# Nanobody design against a putative dipeptidyl aminopeptidase

The target is a putative dipeptidyl aminopeptidase from Pseudomonadota, possibly a single domain of it: MRPLLIGQGANDPRVNKAESDQIVGAMAANSIPVTYVLFPDEGHGFARPENNIAFNAIAENFLKTCLGGRSEPIGDALRASTAQVPHGAEFAAGLSKALLAR

The starting nanobody, numbered sequentially like the target, is: QVQLQESGGGLVQPGGSLRLSCAASGSTDNIEMMGWYRQDPGKGRELVALIFSDGSPAYAGSVKGRFTISRDNAKNTVYLEMSSLKPEDTAVYYCNAWAARGYSFSESFWGQGTQVTVSS

Modelled complex:
């Protein structure tokens, strides 16, 4: 699948944040859709349930936008999460609105 | 685990060409993309080129038009054709593979690096 969704823990010692930053930059410069979700309070893996809930909601709406189909609206799924979206919120339905409403 | 082996580095004059190869072995089923990074001493690794599983490439601006990335999925091998080489391209070149683990994780694997030196 050419489009990509990336979830990155800011403190991940196994996949460095700088790797994801550069991949996202190259994809953006080449007009390849990417939604980049950053969790400032996570390492490798998303340990907090609120962050997992947020990421799953974003992922479902990413698939809707990129592949078609139906999804649950994001609703309140981001409220308790620290998720940030430095790039590509427009590639997941309703994500920009949910980020503003948080 | 994934093991990556680079080859093809060397010394070349400005304007010359080199072809780097990277063979992947091990648990390669979930590799979403592979790519090349390069590193000058004392600096971080800089992304050079990416190739996705469908064969689509993406390039850093500094190498676009001069470098071509390609892959042979049957051999799990990625190539970087470098042409019109400049002294600024001198670096250790590392192959990288990015594996997906669902939507929540990714895992990154690195080769040992191959030296490319562009000098008169």
């Amino acid at each position: 699948m050419r489009p990509l969704l990336i979830g990155q823990g800011a403190n991940d010692p196994r996949v460095n944040k700088a790797e994801s930053d550069q991949i996202v930059g190259a994809m953006a410069a080449n007009s390849i859709p990417v939604t980049y979700v950053l969790f400032p309070d996570e390492g490798h893996g998303f340990a907090r349930p609120e962050n997992n809930i947020a990421f799953n909601a974003i992922a479902e709406n990413f698939l809707k936008t990129c592949l078609g189909g139906r999804s649950e609206p994001i609703g309140d799924a981001l409220r308790a999460s620290t998720a940030q979206v430095p790039h590509g919120a427009e590639f997941a339905a309703g994500l920009s609105k949910a980020l503003l409403a948080r | 685990q994934v093991q990556l082996q680079e080859s093809g580095g060397g010394l070349v004059q400005p304007g010359g060409s080199l072809r780097l190869s990277c063979a992947a072995s091990g648990s390669t089923d979930n590799i979403e993309m592979m790519g090349w990074y390069r590193q000058d001493p004392g600096k971080g690794r800089e992304l050079v080129a990416l190739i996705f599983s469908d064969g689509s490439p993406a390039y850093a601006g500094s190498v676009k038009g001069r470098f071509t990335i390609s892959r042979d999925n049957a051999k799990n091998t990625v190539y970087l054709e470098m042409s019109s080489l400049k002294p600024e391209d001198t670096a250790v070149y590392y192959c990288n593979a990015w594996a997906a683990r669902g939507y929540s994780f990714s895992e990154s694997f690195w080769g040992q690096g191959t030296q490319v030196t562009v000098s008169s």

All structures and binding outcomes here are computed predictions, not laboratory measurements.

## The binder's CDR2

What happens in round 1, when the binder's serine 56 is changed to glycine? The design ranks about the same, and the starting sequence remains the current lead. Ser56 has no consistent contact with the target, and Gly56 only grazes the target's Met1, so removing this small side chain appears to cost little.

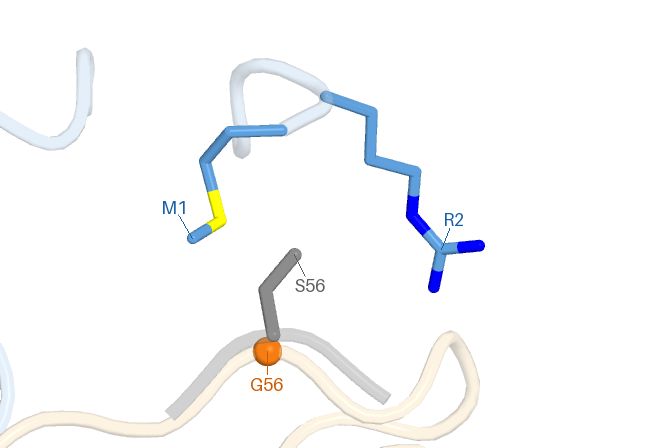
Serine 56 to glycine near the target's Met1 and Arg2, with the old side chain gray, the new one orange and target residues blue. Throughout, dashed lines are the polar contacts of just the one model drawn; a bond that most other predictions lack is treated as absent in the text.

How does aspartate 54 to valine fare in round 2? It is predicted to impair binding severely. The binder's Asp54 only brushes the target's Arg2, yet the variant cannot be placed reliably on the target. That faint contact does not explain so large a drop, though the acid may complement the arginine's charge or help shape the CDR2 turn.

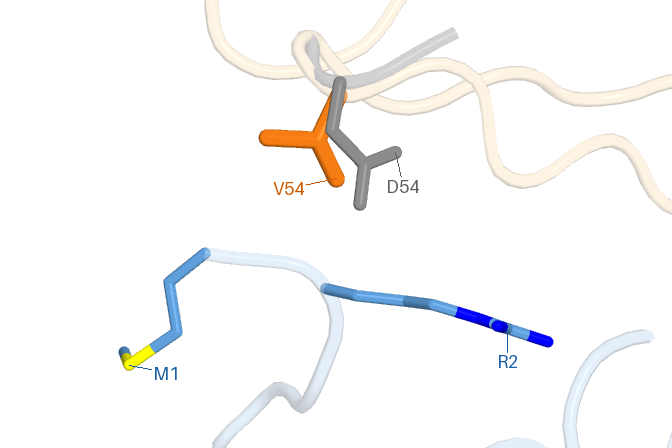
Aspartate 54 to valine, overlaid on the earlier pose, with the target's Met1 and Arg2.

Round 3 combines leucine 50 to methionine, phenylalanine 52 to tyrosine and tyrosine 59 to phenylalanine: what follows? The design ranks lower. In the current lead, Leu50 rests against the target's Ile23, Phe52 lies on its Met27, and the backbone of Tyr59 hydrogen-bonds to its Asn30. The variant's position is uncertain. These conservative substitutions may disturb a close fit, but none can be singled out.

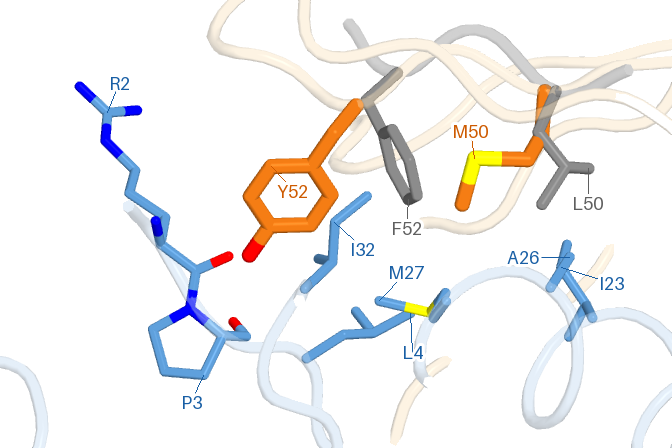
Phenylalanine 52 to tyrosine and leucine 50 to methionine, with target residues including Ile23, Ala26 and Met27.

## Across CDR2 and CDR3

What comes of proline 57 to tryptophan, serine 104 to valine and serine 108 to arginine in round 4? Together they rank far lower. Beforehand, Pro57 skims the target's Ile32, Ser104 sits against its Phe55, and Ser108 hydrogen-bonds to its Glu19. Afterward, no dependable binding arrangement emerges. Arginine might seem a natural partner for glutamate, but all the new side chains are larger, and any of them could crowd the interface.

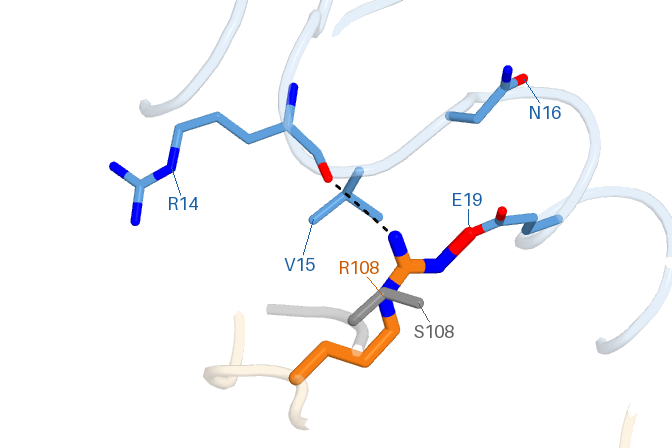
Serine 108 to arginine, with the target's Arg14, Val15, Asn16 and Glu19.

In round 5, what does alanine 58 to histidine do? This substitution is predicted to impair binding. Ala58, in CDR2, lies against the target's Asn30, whereas the histidine variant has no well-defined placement. A methyl group may be about all that fits against this helix.

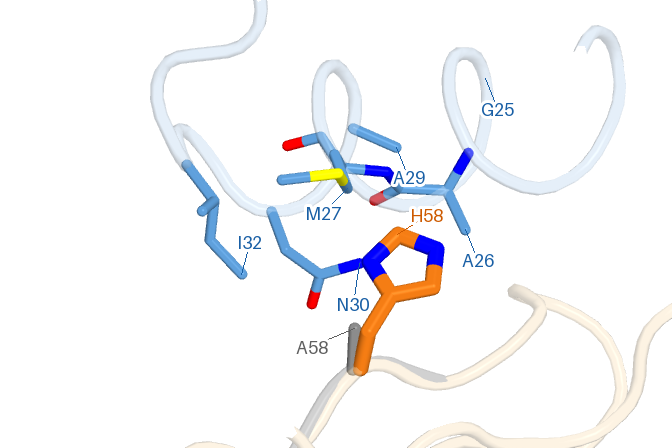
Alanine 58 to histidine, overlaid on the earlier pose, with target residues including Ala26, Ala29 and Asn30.

Where does phenylalanine 105 to arginine rank in round 6? It falls far below the current lead. Phe105, in CDR3, makes only glancing contact with the target's His44, and the model cannot settle on a complex with arginine there. The old contact explains little, but a positive charge could be unwelcome near the target's Arg14 and hydrophobic Phe46.

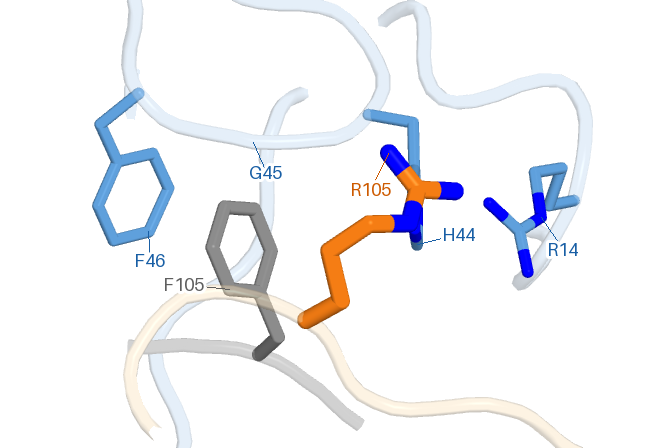
Phenylalanine 105 to arginine, overlaid on the earlier pose, with the target's Arg14, His44, Gly45 and Phe46.

## Around the target's Val15, Glu19 and Ile23

Round 7 brings methionine 33 to leucine, tryptophan 98 to leucine and serine 106 to threonine: how does the design respond? It ranks far higher and becomes the current lead. In CDR1, Leu33 keeps methionine's contact with the target's Ile23. In CDR3, Trp98 leans on that same isoleucine, while the smaller Leu98 lightly touches the target's Val15, Glu19 and Ile23. Thr106 stays loosely beside the target's Val15 and His44 and now grazes Arg14 too.

Elsewhere, the binder's Tyr103 gains a backbone-to-backbone hydrogen bond with the target's Gly7. Losing the bulky tryptophan may let CDR3 settle against that strand, although the gain belongs to the substitutions as a group.

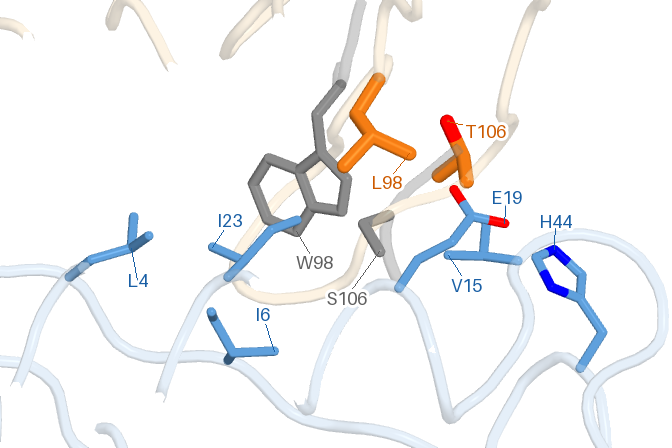
Tryptophan 98 to leucine and serine 106 to threonine, with target residues including Val15, Glu19, Ile23 and His44.

What is the effect of alanine 100 to methionine in round 8? It is predicted to improve binding and is carried forward. Ala100, in CDR3, has no lasting contact, but Met100 just reaches the target's Leu5 and Ile6. A long, flexible, nonpolar side chain plausibly suits this hydrophobic strand, even with such light contact.

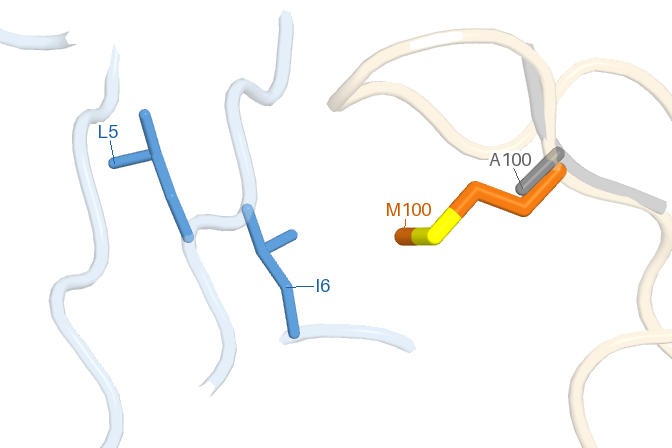
Alanine 100 to methionine, with the target's Leu5 and Ile6.

And serine 108 to leucine, in round 9? The design ranks much lower. Serine's hydroxyl hydrogen-bonds to the target's Glu19, while leucine can only press against it. The binder's Tyr37 picks up a hydrogen bond to Glu19 and Leu98 settles on the target's Ile23, but Trp110 loses contact with Glu19 and Phe52 with the target's Met1. A small polar residue seems to suit position 108, which would also fit the arginine result in round 4.

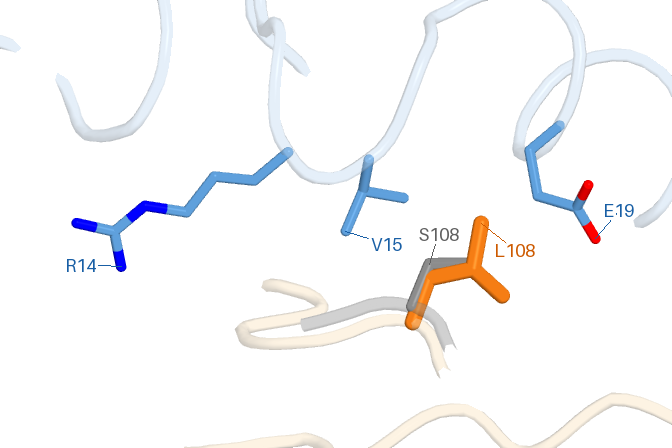
Serine 108 to leucine, with the target's Arg14, Val15 and Glu19.

How do serine 56 to leucine, leucine 98 to arginine and threonine 106 to tryptophan perform in round 10? The set is predicted to impair binding greatly. In the current lead, Ser56 now rests on the target's Met1 and Leu98 on its Val15, while Thr106 skirts its Arg14, Val15 and His44. The variant yields no trustworthy complex. Charge in a nonpolar spot at 98 or extra bulk at 56 or 106 could each be responsible.

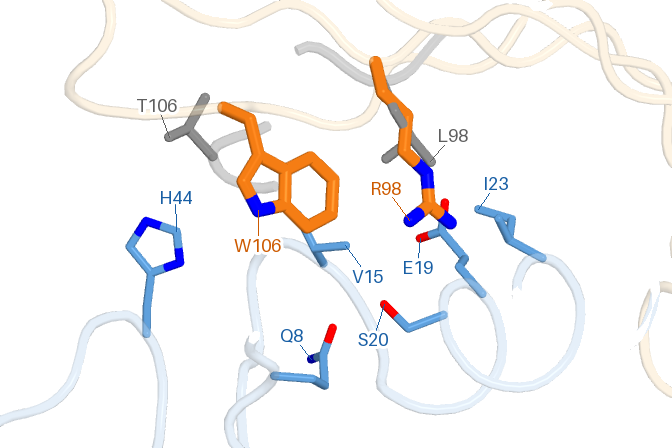
Threonine 106 to tryptophan and leucine 98 to arginine, overlaid on the earlier pose, with target residues including Val15, Glu19, Ile23 and His44.

What about round 11, with tyrosine 103 to glutamate, serine 104 to glycine and phenylalanine 105 to glutamine? This combination ranks lower. Tyr103 nestles among the target's Leu5, Phe55, Ala59 and Phe62 and bonds to the backbone of its Gly7, whereas Glu103 merely brushes Phe55. Ser104's hydrogen bond to Gly7 gives way to one from the Gly104 backbone. Phe105 by now covers the target's Ile6, Val15 and Ile23, but Gln105 meets its Phe46 instead.

The binder's Arg101 also comes near the target's like-charged Arg14, and Trp110 leaves the target's Glu19. Stripping aromatic rings from hydrophobic surfaces is a likely cause, though the effects cannot be separated.

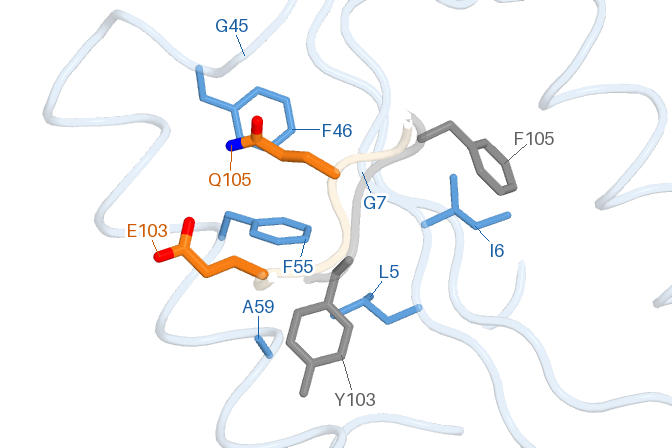
Tyrosine 103 to glutamate and phenylalanine 105 to glutamine, with target residues including Leu5, Ile6, Phe46 and Phe55.

## CDR2 beside the target's Met1

Round 12 changes serine 56 to proline: with what result? Predicted binding is impaired. Pro56 keeps serine's contact with the target's Met1 and adds its Ile32, but the binder's Phe52 loses Met1. Since glycine was tolerated here earlier, proline's rigid ring may be the problem, perhaps by reshaping the turn.

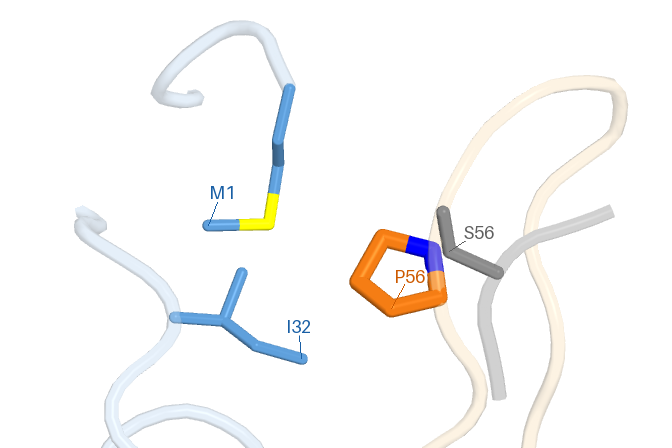
Serine 56 to proline, with the target's Met1 and Ile32.

How does phenylalanine 52 to leucine compare in round 13? It ranks level with the current lead and is not kept. Phe52 lies across the target's Met1 and Met27, while Leu52 meets its Ile32, and the binder's Glu32 gains contact with the target's Leu4. One set of contacts apparently substitutes for another, so an aromatic ring seems optional here.

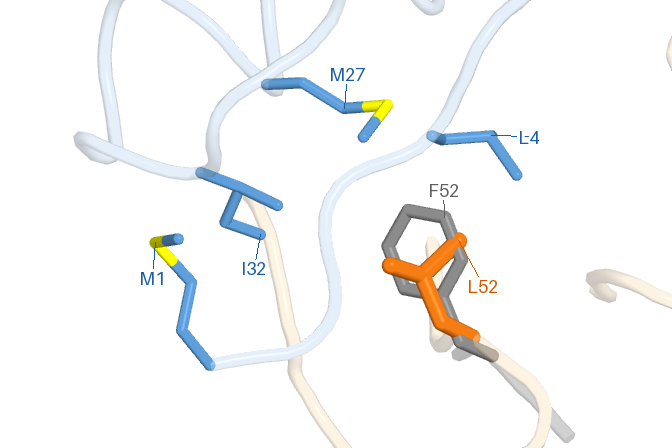
Phenylalanine 52 to leucine, with the target's Met1, Leu4, Met27 and Ile32.

## CDR3 beside the target's Gly7 and His44

What does tyrosine 103 to lysine do in round 14? It ranks lower. Lys103 preserves the backbone bond with the target's Gly7 and still lies along its Leu5 and Phe55, but gives up tyrosine's contacts with Ala59 and Phe62. The binder's Ser104 loses its bond to Gly7, while Thr106 gains a backbone hydrogen bond to the target's His44 and Ser108 meets its Val15. As with glutamate in round 11, a charged chain seems a poor replacement for a broad ring in this hydrophobic pocket.

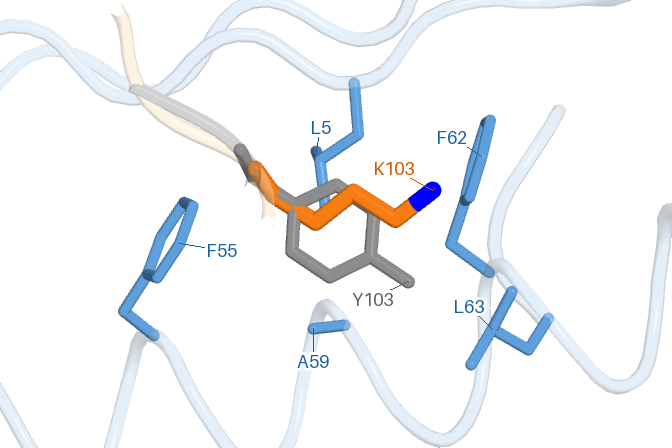
Tyrosine 103 to lysine, with the target's Leu5, Phe55, Ala59, Phe62 and Leu63.

How does serine 104 to glutamine turn out in round 15? It is predicted to improve binding, and the variant becomes the current lead. Serine's hydrogen bond to the backbone of the target's Gly7 goes, but the longer glutamine lies against the target's Phe46, and the backbone of the binder's Thr106 bonds to the target's His44. Reaching Phe46 may be the key, since the His44 bond also appeared in round 14 without a net benefit.

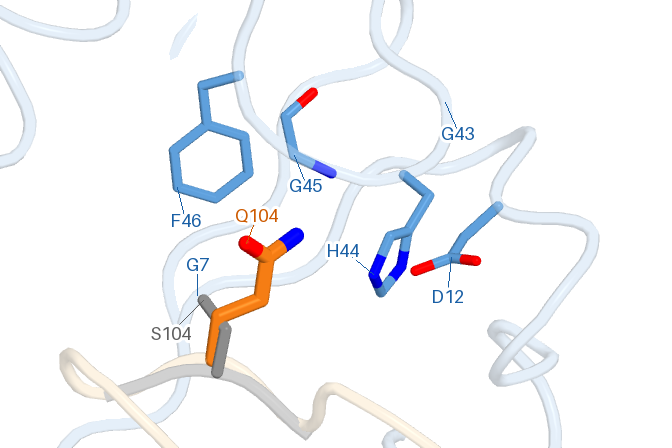
Serine 104 to glutamine, with target residues including Gly7, His44 and Phe46.

What does round 16 show for glutamate 107 to aspartate? The ranking is essentially unchanged, so Glu107 stays. Glutamate only grazes the target's Arg14 and Val15, while the shorter aspartate forms a salt bridge with Arg14. However, the binder's Thr106 loses its bond to the target's His44, and the two effects may cancel.

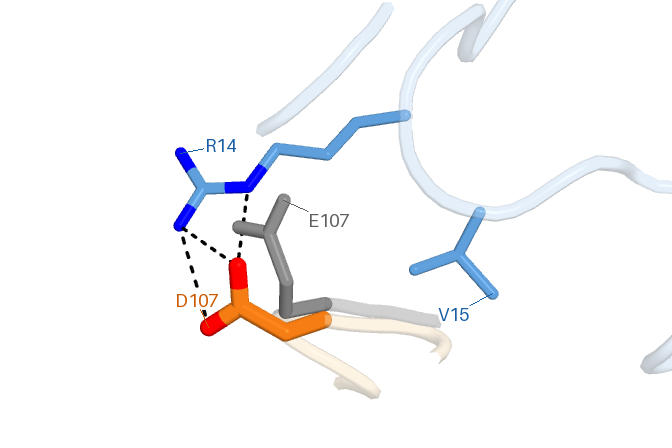
Glutamate 107 to aspartate, with the target's Arg14 and Val15.

## The whole interface

The best design overall comes from round 15: QVQLQESGGGLVQPGGSLRLSCAASGSTDNIELMGWYRQDPGKGRELVALIFSDGSPAYAGSVKGRFTISRDNAKNTVYLEMSSLKPEDTAVYYCNALAMRGYQFTESFWGQGTQVTVSS

It carries Leu33, Leu98, Met100, Gln104 and Thr106, ranks far higher than the starting nanobody, and has a confidently predicted interface.

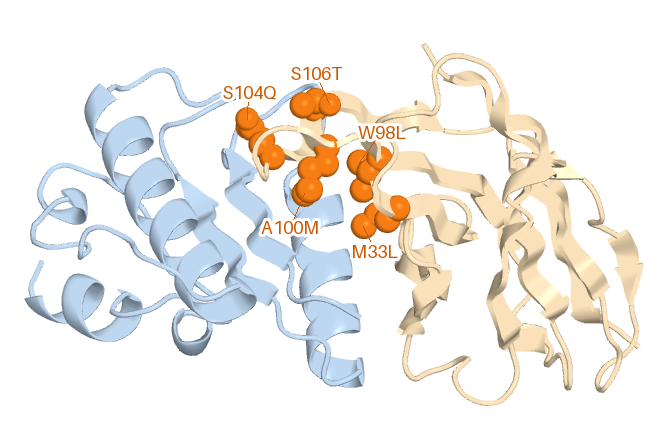
The final complex, with the target pale blue, the binder pale orange and side chains that differ from the start as orange spheres.

The predictions favor a binder whose CDR3 covers the target's hydrophobic strand and neighboring helices. Position 103 suits an aromatic ring, here tyrosine, among the target's Leu5, Phe55, Ala59, Phe62 and Leu63, with its backbone bonded to Gly7. Position 105 suits phenylalanine over the target's Ile6, Val15 and Ile23. Methionine at 100 ends up against the target's Leu4, and glutamine at 104 reaches its Phe46. Leucines at 33, 50 and 98 cover the target's Ile23 and Val15, and position 52 accepts phenylalanine or leucine.

Around this core, the predictions favor a small hydrogen-bonding residue at 108 facing the target's Glu19, which the binder's Trp110 also contacts, along with alanine at 58 and aspartate at 54. Backbone hydrogen bonds run from the binder's Arg45 and Leu47 to the target's Gln22, from Tyr59 to Asn30, and from Thr106 to His44. The changes to avoid are charge at 103 or 105, added bulk at 58 or 108, valine at 54 and proline at 56.